The target was a GIY-YIG nuclease family protein from the Bacteroidota/Chlorobiota group. Its binding site ran along a beta strand, flanked by another strand and by helices. All structures and binding effects described here were computed, and none was measured.

Target sequence: MQKYFVYILQSDRGRHYIGQTSDLERRITEHNTPHNGFTGTTEKWEIQDYIEMPNRHEAMVLEHHLKKLKNWRKALKYLKELKMKK

Starting nanobody sequence: QVQLQESGGGLVQAGGSLRLSCTASGRISPLYAMGWFRQAPGKDREFVAAISWLGSRTDNAGSVKGRFTISRDNAKNTVYLQMNSLKPEDTAVYYCAAIEGFSNRGVSDVVYWGQGTQVTVSS

Structure prediction before any mutation:
């Protein structure tokens, strides 16, 4: 039973990230893991909102659409409105 | 399955303070924020406050802003609601909640509810 998700992360420095994945918990861990060979950033990411999608194709389509908005507030609003129609 | 257990409710005079605690019986997914809702007699259950998974962000309903503070201790699997400057209007059953995402305030976004704890503020 494979699940697919589209998500918006927010960092402790006020940045946002939009992605899709089949394993949301692992992906959040990956976003918070230091770079190979370098401790990298201390920036921490956590989920702001997410939605489960019926398949990978629809998750990829939604992810692409949210990224094309180029505005995290619009992306978040779109995601919330989509969740209310479900 | 995660169970949420509230404690710390009771009777307090207006102007007083209470601290509610909510302990989870298991690991809370990083997909969830933790928060508090309340329900006064004859009213709908309403959002009070939420804290993000890492604890780095909090959100408060306007009616409690500046008076209530949400915090968490991940080592103890516990979320706290410090309630100061209490008013009779704060009288309600307070519910701990695990909420899908941080930015959501709706009862429909709640995945796990606690059983509730009564807070009564006398004038």
């Amino acid at each position: 039973m494979q699940k697919y998700f589209v998500y918006i992360l927010q960092s402790d420095r006020g940045r946002h990230y939009i992605g899709q994945t089949s394993d949301l918990e692992r992906r959040i861990t990956e976003h918070n893991t230091p770079h190979n060979g370098f401790t990298g950033t201390t920036e921490k990411w956590e989920i702001q909102d997410y939605i489960e999608m019926p398949n990978r194709h629809e998750a990829m389509v939604l992810e692409h659409h949210l990224k094309k908005l180029k505005n995290w507030r619009k992306a978040l609003k779109y995601l919330k409105e989509l969740k209310m129609k479900k | 399955q995660v169970q949420l257990q509230e404690s710390g409710g009771g009777l307090v005079q207006a102007g007083g303070s209470l601290r509610l605690s909510c302990t989870a019986s298991g690991r809370i997914s990083p997909l969830y924020a933790m928060g508090w809702f309340r329900q006064a007699p004859g009213k709908d259950r309403e959002f009070v406050a939420a804290i993000s998974w890492l604890g780095s962000r909090t959100d408060n309903a306007g009616s409690v802003k500046g008076r209530f503070t949400i915090s968490r201790d991940n080592a103890k699997n516990t979320v706290y609601l410090q309630m100061n400057s209490l008013k009779p209007e704060d009288t309600a059953v307070y519910y701990c909640a695990a909420i899908e995402g941080f930015s959501n305030r709706g009862v429909s976004d709640v995945v796990y509810w606690g059983q509730g704890t009564q807070v009564t503020v006398s004038s």

Numbering is sequential along each chain, not by an antibody scheme. The binder's CDR1 loop lay against the target helix bearing Glu25, CDR2 gathered around target Glu46, and CDR3 ran beside target Gln48 to Tyr50. Each trial made substitutions in the reference, the best binder so far, which changed only when a variant beat it.

## Trial 1: Position 100

The binder bearing glutamate 100 to glutamine performed like the reference in the predictions. Both side chains rested against target Tyr50, suggesting that this CDR3 contact did not need a charge.

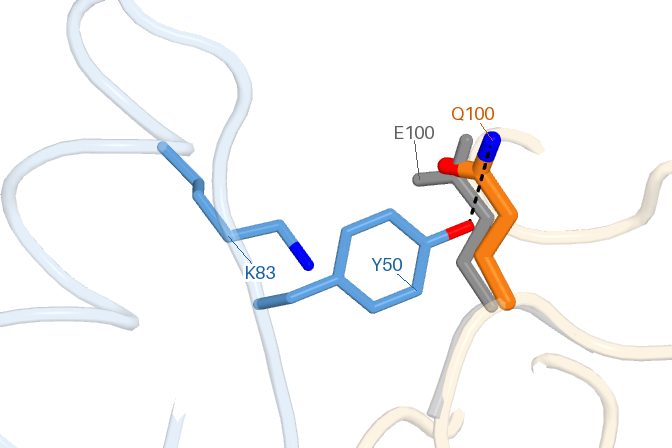
Glutamate 100 to glutamine, with the old side chain gray, the new one orange, and target Tyr50 and Lys83 blue. Dashes in these pictures mark polar contacts in a single prediction; the discussion ignores those that don't recur across predictions.

## Trial 2: Position 54

Incorporating leucine 54 to tyrosine boosted predicted affinity, and this variant became the reference. The ring traded leucine's contact with target Lys44 for one with Asn32 while staying against Glu46. Binder Gly55 and Ser56 also gained backbone hydrogen bonds to Glu46, so the larger side chain may have seated CDR2 better.

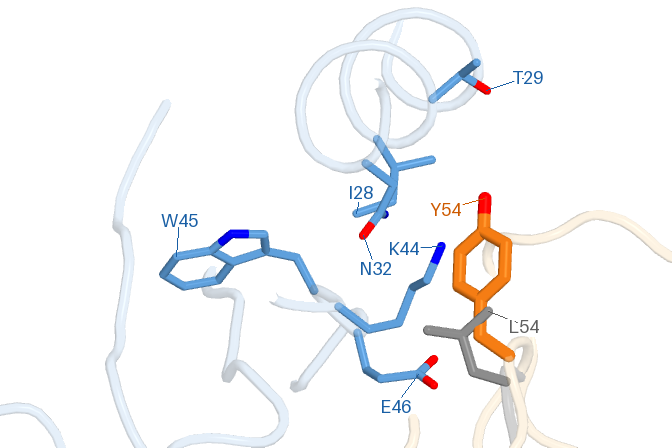
Leucine 54 to tyrosine, with target Asn32, Lys44 and Glu46.

## Trial 3: Positions 30 and 103

When the binder took on proline 30 to aspartate and serine 103 to phenylalanine, its modelled engagement was impaired. It docked differently: residue 30 left target Glu25, and residue 103 gave up its hydrogen bonds with Gln48 to lie against Gln10 to Asp12 and Lys44 to Glu46. Either substitution could have caused the move.

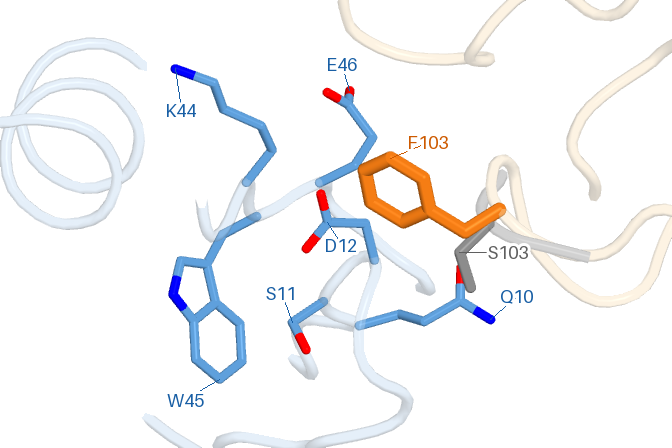
Serine 103 to phenylalanine near target Gln10, Trp45 and Glu46, with the old binder laid onto the new pose.

## Trial 4: Positions 31 and 103

Leucine 31 to proline and serine 103 to leucine rendered the binder far less potent in the predictions, with no reliable placement on the target. Leu31 had nestled against target Leu24, Glu25 and Tyr50. Proline may have distorted CDR1, while leucine lacked the hydroxyl with which Ser103 had bonded to the target backbone.

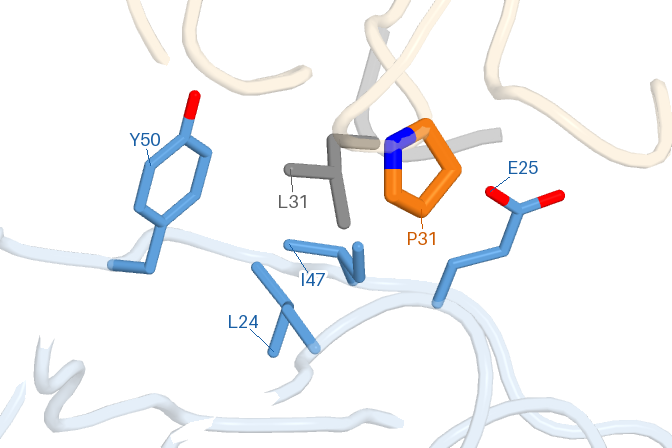
Leucine 31 to proline, with target Leu24, Glu25 and Tyr50.

## Trial 5: Position 104

Introducing asparagine 104 to tyrosine lowered predicted binding. Tyrosine still hydrogen-bonded to target Asp49 and added contact with Lys80, but binder Phe102 lost its backbone pairing with target Ile47. The bulky ring may have pulled CDR3 out of alignment.

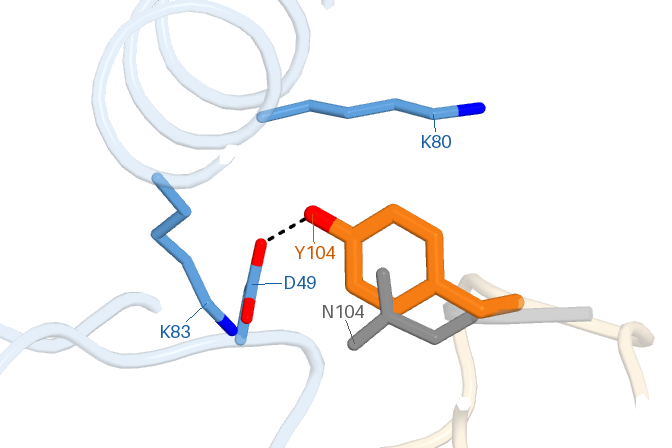
Asparagine 104 to tyrosine, with target Asp49 and Lys80.

## Trial 6: Positions 53 and 104

The thing to know about tryptophan 53 to tyrosine with asparagine 104 to aspartate was that the pair weakened the modelled interaction. Residue 53 kept its backbone bond to target Glu46. Asp104 no longer bonded to target Asp49, plausibly because like charges repel. Binder Ser103 picked up that partner, but Phe102 again lost its pairing with target Ile47.

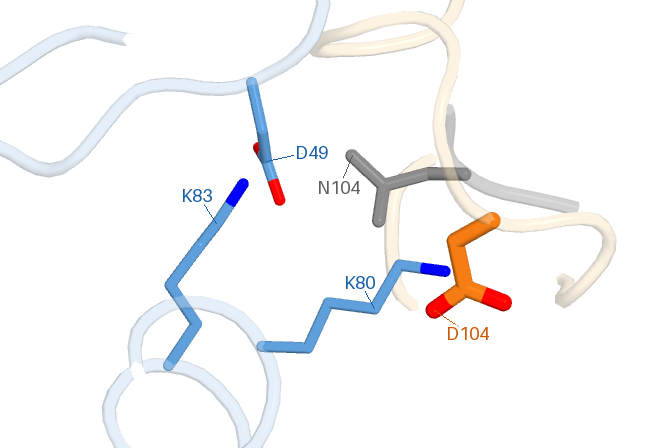
Asparagine 104 to aspartate, with target Asp49 and Lys80.

## Trial 7: Positions 57 and 100

The binder bearing arginine 57 to tyrosine and glutamate 100 to tryptophan was predicted to perform like the reference. Tyr57 held on to target Gln10 and spread onto Ser11 and Glu46. However, residue 100 lost a hydrogen bond to target Tyr50, and binder Leu31 lost contact with that ring. Gains and losses may have cancelled.

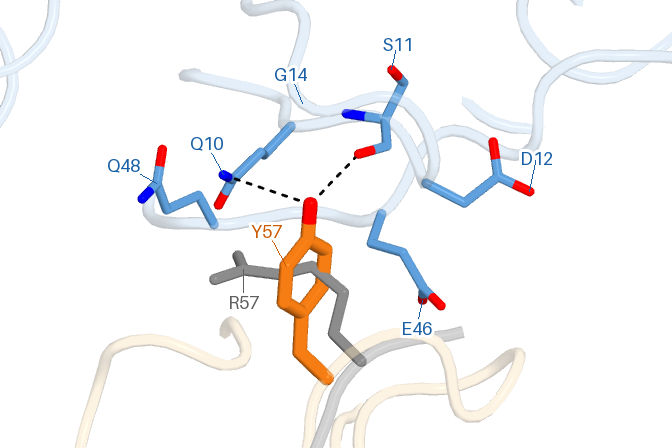
Arginine 57 to tyrosine, with target Gln10, Ser11 and Glu46.

## Trial 8: Positions 27 and 104

Incorporating arginine 27 to tyrosine and asparagine 104 to arginine sharply reduced predicted affinity, leaving no dependable model of the complex. Tyrosine could not reproduce the salt bridge to target Glu25, and a long, positive side chain at 104 may have suited nearby target Lys80 poorly.

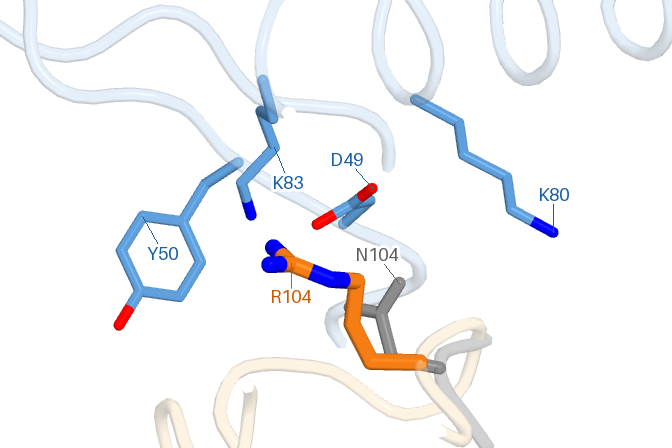
Asparagine 104 to arginine, with target Asp49, Lys80 and Lys83.

## Trial 9: Positions 30 and 101

When the binder took on proline 30 to isoleucine and glycine 101 to arginine, its computed engagement was severely impaired. Ile30 reached target Ile28 as well as Glu25. Arg101 formed a salt bridge with target Asp49 but approached the similarly charged Lys83. The binder shifted, losing hydrogen bonds to target Gln10 and Ile47, which probably outweighed the new bridge.

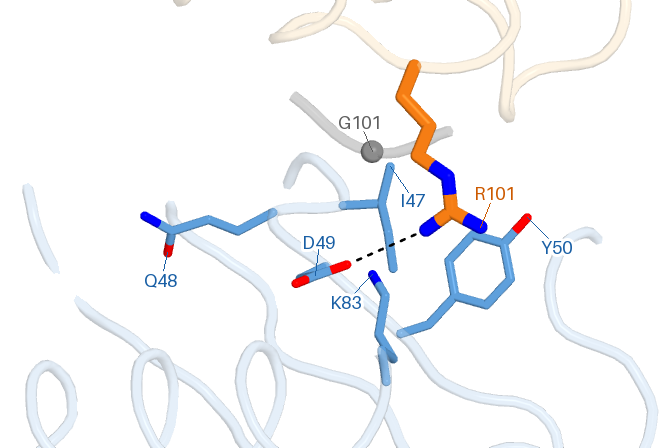
Glycine 101 to arginine, with target Asp49, Tyr50 and Lys83.

## Trial 10: Positions 56 and 103

Serine 56 to aspartate and serine 103 to lysine rendered the binder much less potent in the modelling, which settled on no convincing arrangement. The serines had hydrogen-bonded to target Glu46 and Gln48, respectively. Aspartate would have set a negative charge beside Glu46, and lysine may have been too long for CDR3's close approach.

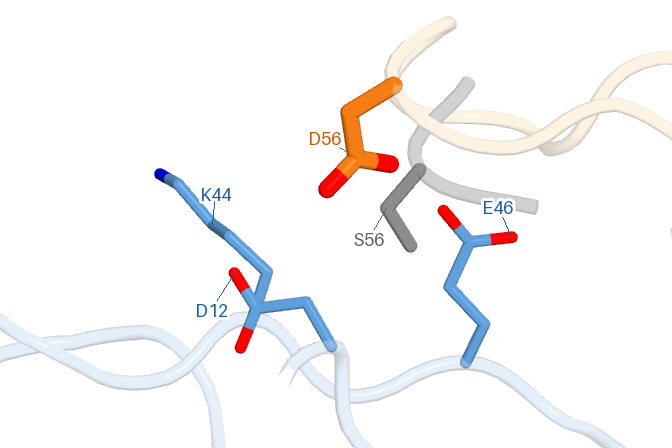
Serine 56 to aspartate, with target Asp12, Lys44 and Glu46.

## Trial 11: Position 54

Introducing tyrosine 54 to tryptophan left predicted binding intact. Tryptophan added hydrogen bonds to target Asn32 and the Trp45 backbone, while binder Ser56 lost its packing against target Glu46. Either aromatic ring apparently served, and tyrosine stayed.

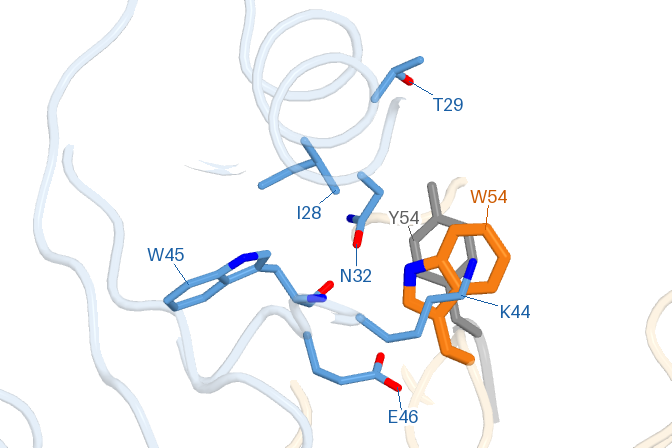
Tyrosine 54 to tryptophan, with target Asn32, Trp45 and Glu46.

## Trial 12: Positions 31 and 56

Leucine 31 to valine with serine 56 to threonine strengthened the predicted interaction, and both were carried forward. Valine kept leucine's contacts and added target Ile47. Threonine preserved the hydrogen bonding to target Glu46 and also touched Asp12 and Lys44. These compact, branched side chains may have fitted more snugly, though their contributions were not separated.

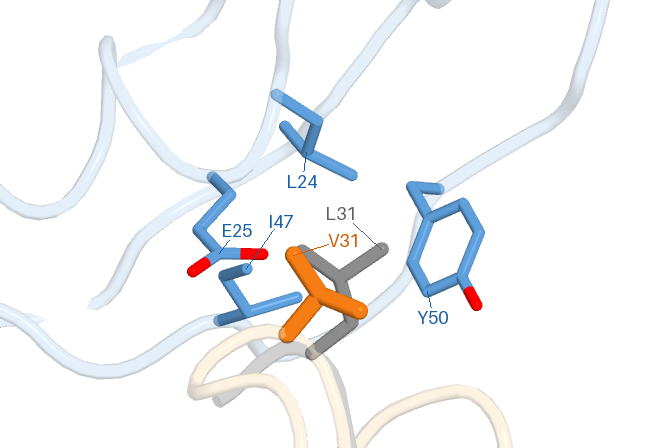
Leucine 31 to valine, with target Leu24, Ile47 and Tyr50.

## Trial 13: Positions 101 and 102

The binder bearing glycine 101 to isoleucine and phenylalanine 102 to valine fell far below the reference in the predictions. Ile101 pressed against target Asp49 and Tyr50, but residue 102 lost its backbone pairing with Ile47 and Gln48 and made no lasting contact. CDR3 may have needed glycine's small size, phenylalanine's ring, or both.

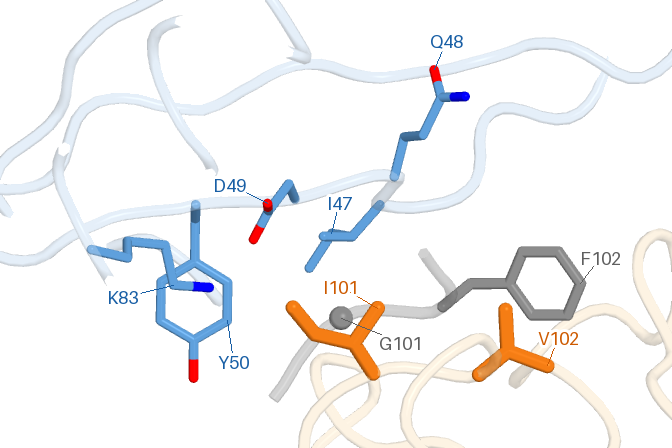
Glycine 101 to isoleucine and phenylalanine 102 to valine, with target Ile47 to Tyr50.

## Trial 14: Positions 27 and 54

Incorporating arginine 27 to proline and tyrosine 54 to glutamate greatly reduced predicted affinity. Target Glu25 lost both its salt bridge and its hydrogen bond from binder Ser29. Glu54 no longer reached target Asn32 and placed an acid beside Glu46, so both loops probably suffered.

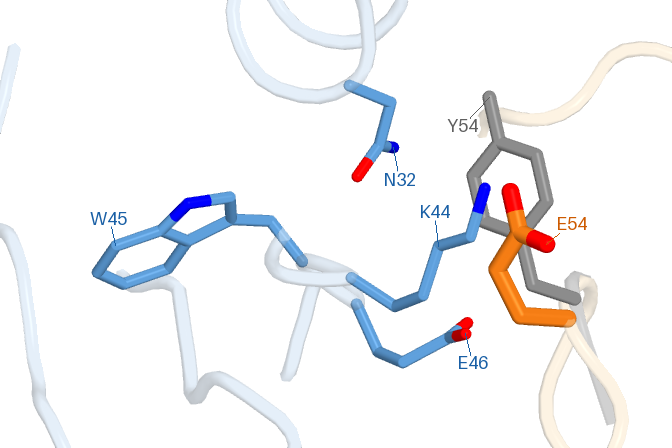
Tyrosine 54 to glutamate, with target Asn32, Lys44 and Glu46.

## Trial 15: Positions 57 and 100

When the binder took on arginine 57 to glutamine and glutamate 100 to glutamine, its predicted engagement was enhanced, making it the new reference. Arginine had engaged target Gln10, whereas Gln57 bonded to the Gln10 backbone and to Gln48 while lying against Glu46. Its amide, both a hydrogen-bond donor and an acceptor, seemed suited to bridging the strands. Residue 100 remained against target Tyr50.

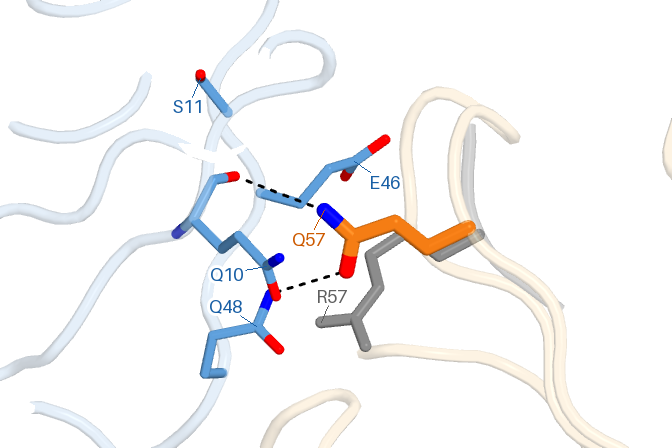
Arginine 57 to glutamine, with target Gln10, Glu46 and Gln48.

## Trial 16: Position 52

Serine 52 to glycine rendered the binder neither more nor less potent in the predictions. The side-chain hydrogen bond to target Glu46 disappeared, but the rest of CDR2 perhaps held that residue well enough. Serine was retained.

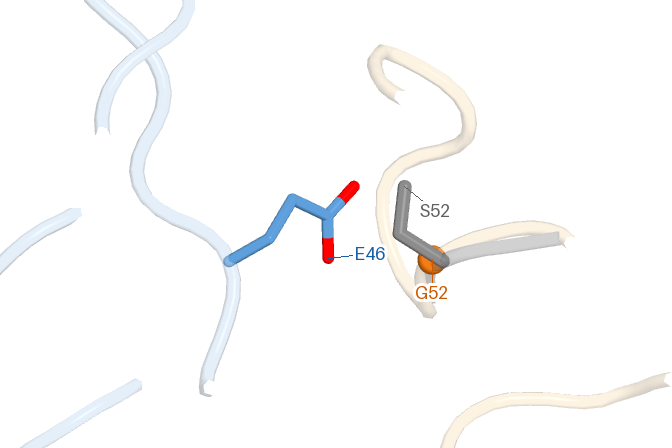
Serine 52 to glycine, with target Glu46.

## Trial 17: Position 100

Introducing glutamine 100 to glutamate left computed binding essentially unchanged, and glutamine stayed. Contact with target Tyr50 persisted. This reversal suggested that Gln57 accounted for the gain in trial 15.

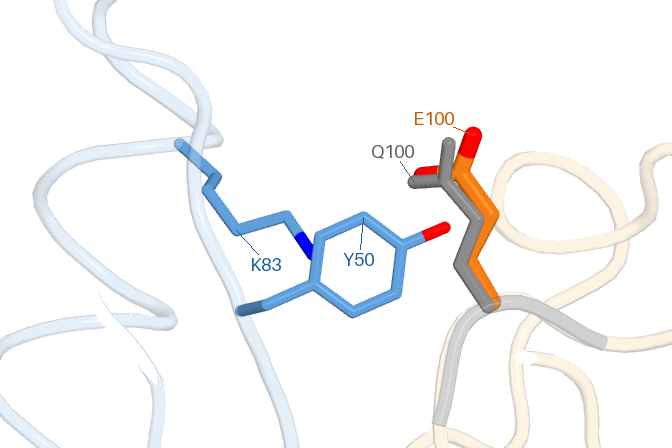
Glutamine 100 to glutamate, with target Tyr50 and Lys83.

## Trial 18: Position 54

The thing to know about tyrosine 54 to alanine was that it weakened the predicted interaction. The backbone bond to target Glu46 survived, but packing against Asn32 and Glu46 vanished, and binder Gln57 lost its bond to target Gln10. This supported the idea that the ring helped seat CDR2.

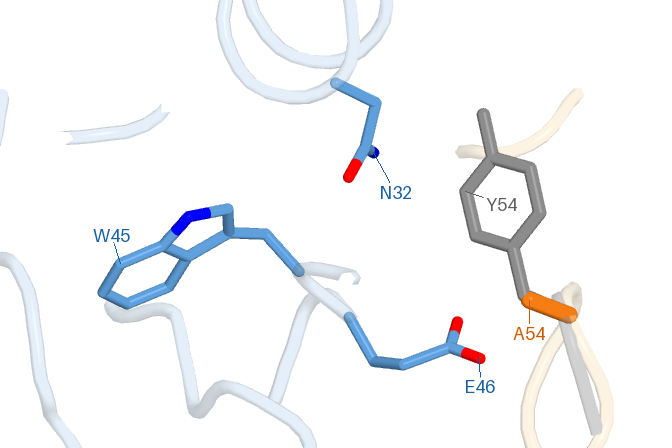
Tyrosine 54 to alanine, with target Asn32 and Glu46.

## Trial 19: Positions 30 and 101

The binder bearing proline 30 to glycine and glycine 101 to aspartate badly underperformed the reference in the predictions and found no trustworthy binding position. Glycine removed the ring that had rested on target Glu25 and Ile28, possibly loosening CDR1. Aspartate may have been repelled by target Asp49.

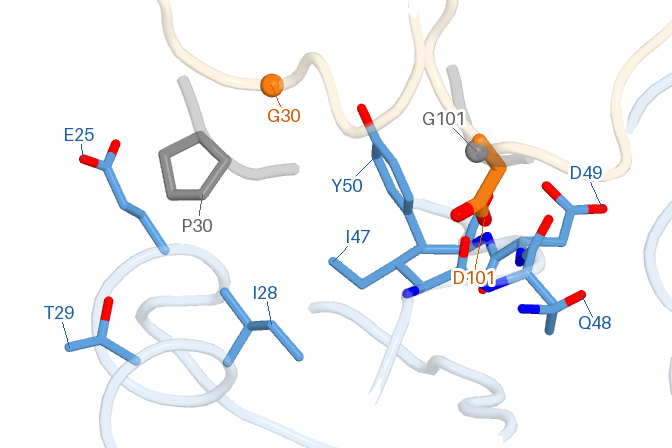
Proline 30 to glycine and glycine 101 to aspartate near target Glu25, Ile28 and Asp49, with the variant laid onto the earlier design's pose.

## The final design

The best design came from trial 15 and carried Val31, Tyr54, Thr56, Gln57 and Gln100. It was predicted to bind far better than the starting nanobody, with a confidently modelled interface.

Final sequence: QVQLQESGGGLVQAGGSLRLSCTASGRISPVYAMGWFRQAPGKDREFVAAISWYGTQTDNAGSVKGRFTISRDNAKNTVYLQMNSLKPEDTAVYYCAAIQGFSNRGVSDVVYWGQGTQVTVSS

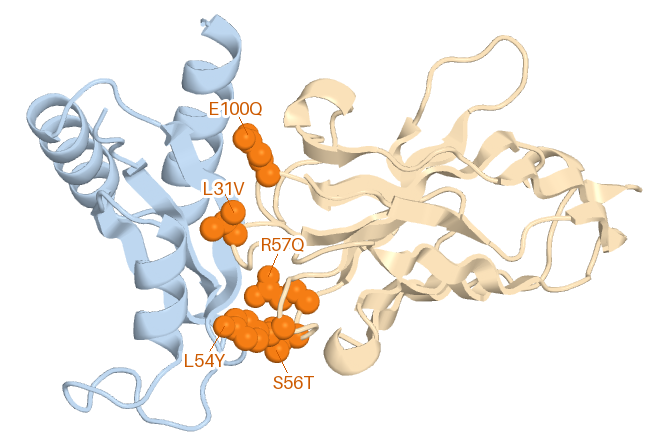
The final complex, with the target pale blue, the binder pale orange, and side chains that differ from the start as orange spheres.

## What this target wants

The predictions favored a binder that held the target strand from Glu46 to Tyr50, largely through backbone hydrogen bonds. In CDR2, they favored an aromatic at 54 reaching target Asn32, a small hydroxyl-bearing residue at 56 beside Glu46, and glutamine at 57 linking Gln10 and Gln48. In CDR1, the preferred arrangement had Arg27 and Ser29 meeting target Glu25, with proline at 30 and a compact hydrophobic residue at 31. In CDR3, it kept Gly101, Phe102 and Ser103 along target Ile47 and Gln48, and Asn104 on Asp49. Positions 52 and 100 tolerated the substitutions tried.

The predictions disfavored added bulk at 101, 103 or 104, new acids beside target Glu46 or Asp49, and loss of the Glu25 salt bridge, although most of this evidence came from paired substitutions. New side-chain contacts did not pay off in any variant that lost the backbone pairing between CDR3 and the target strand.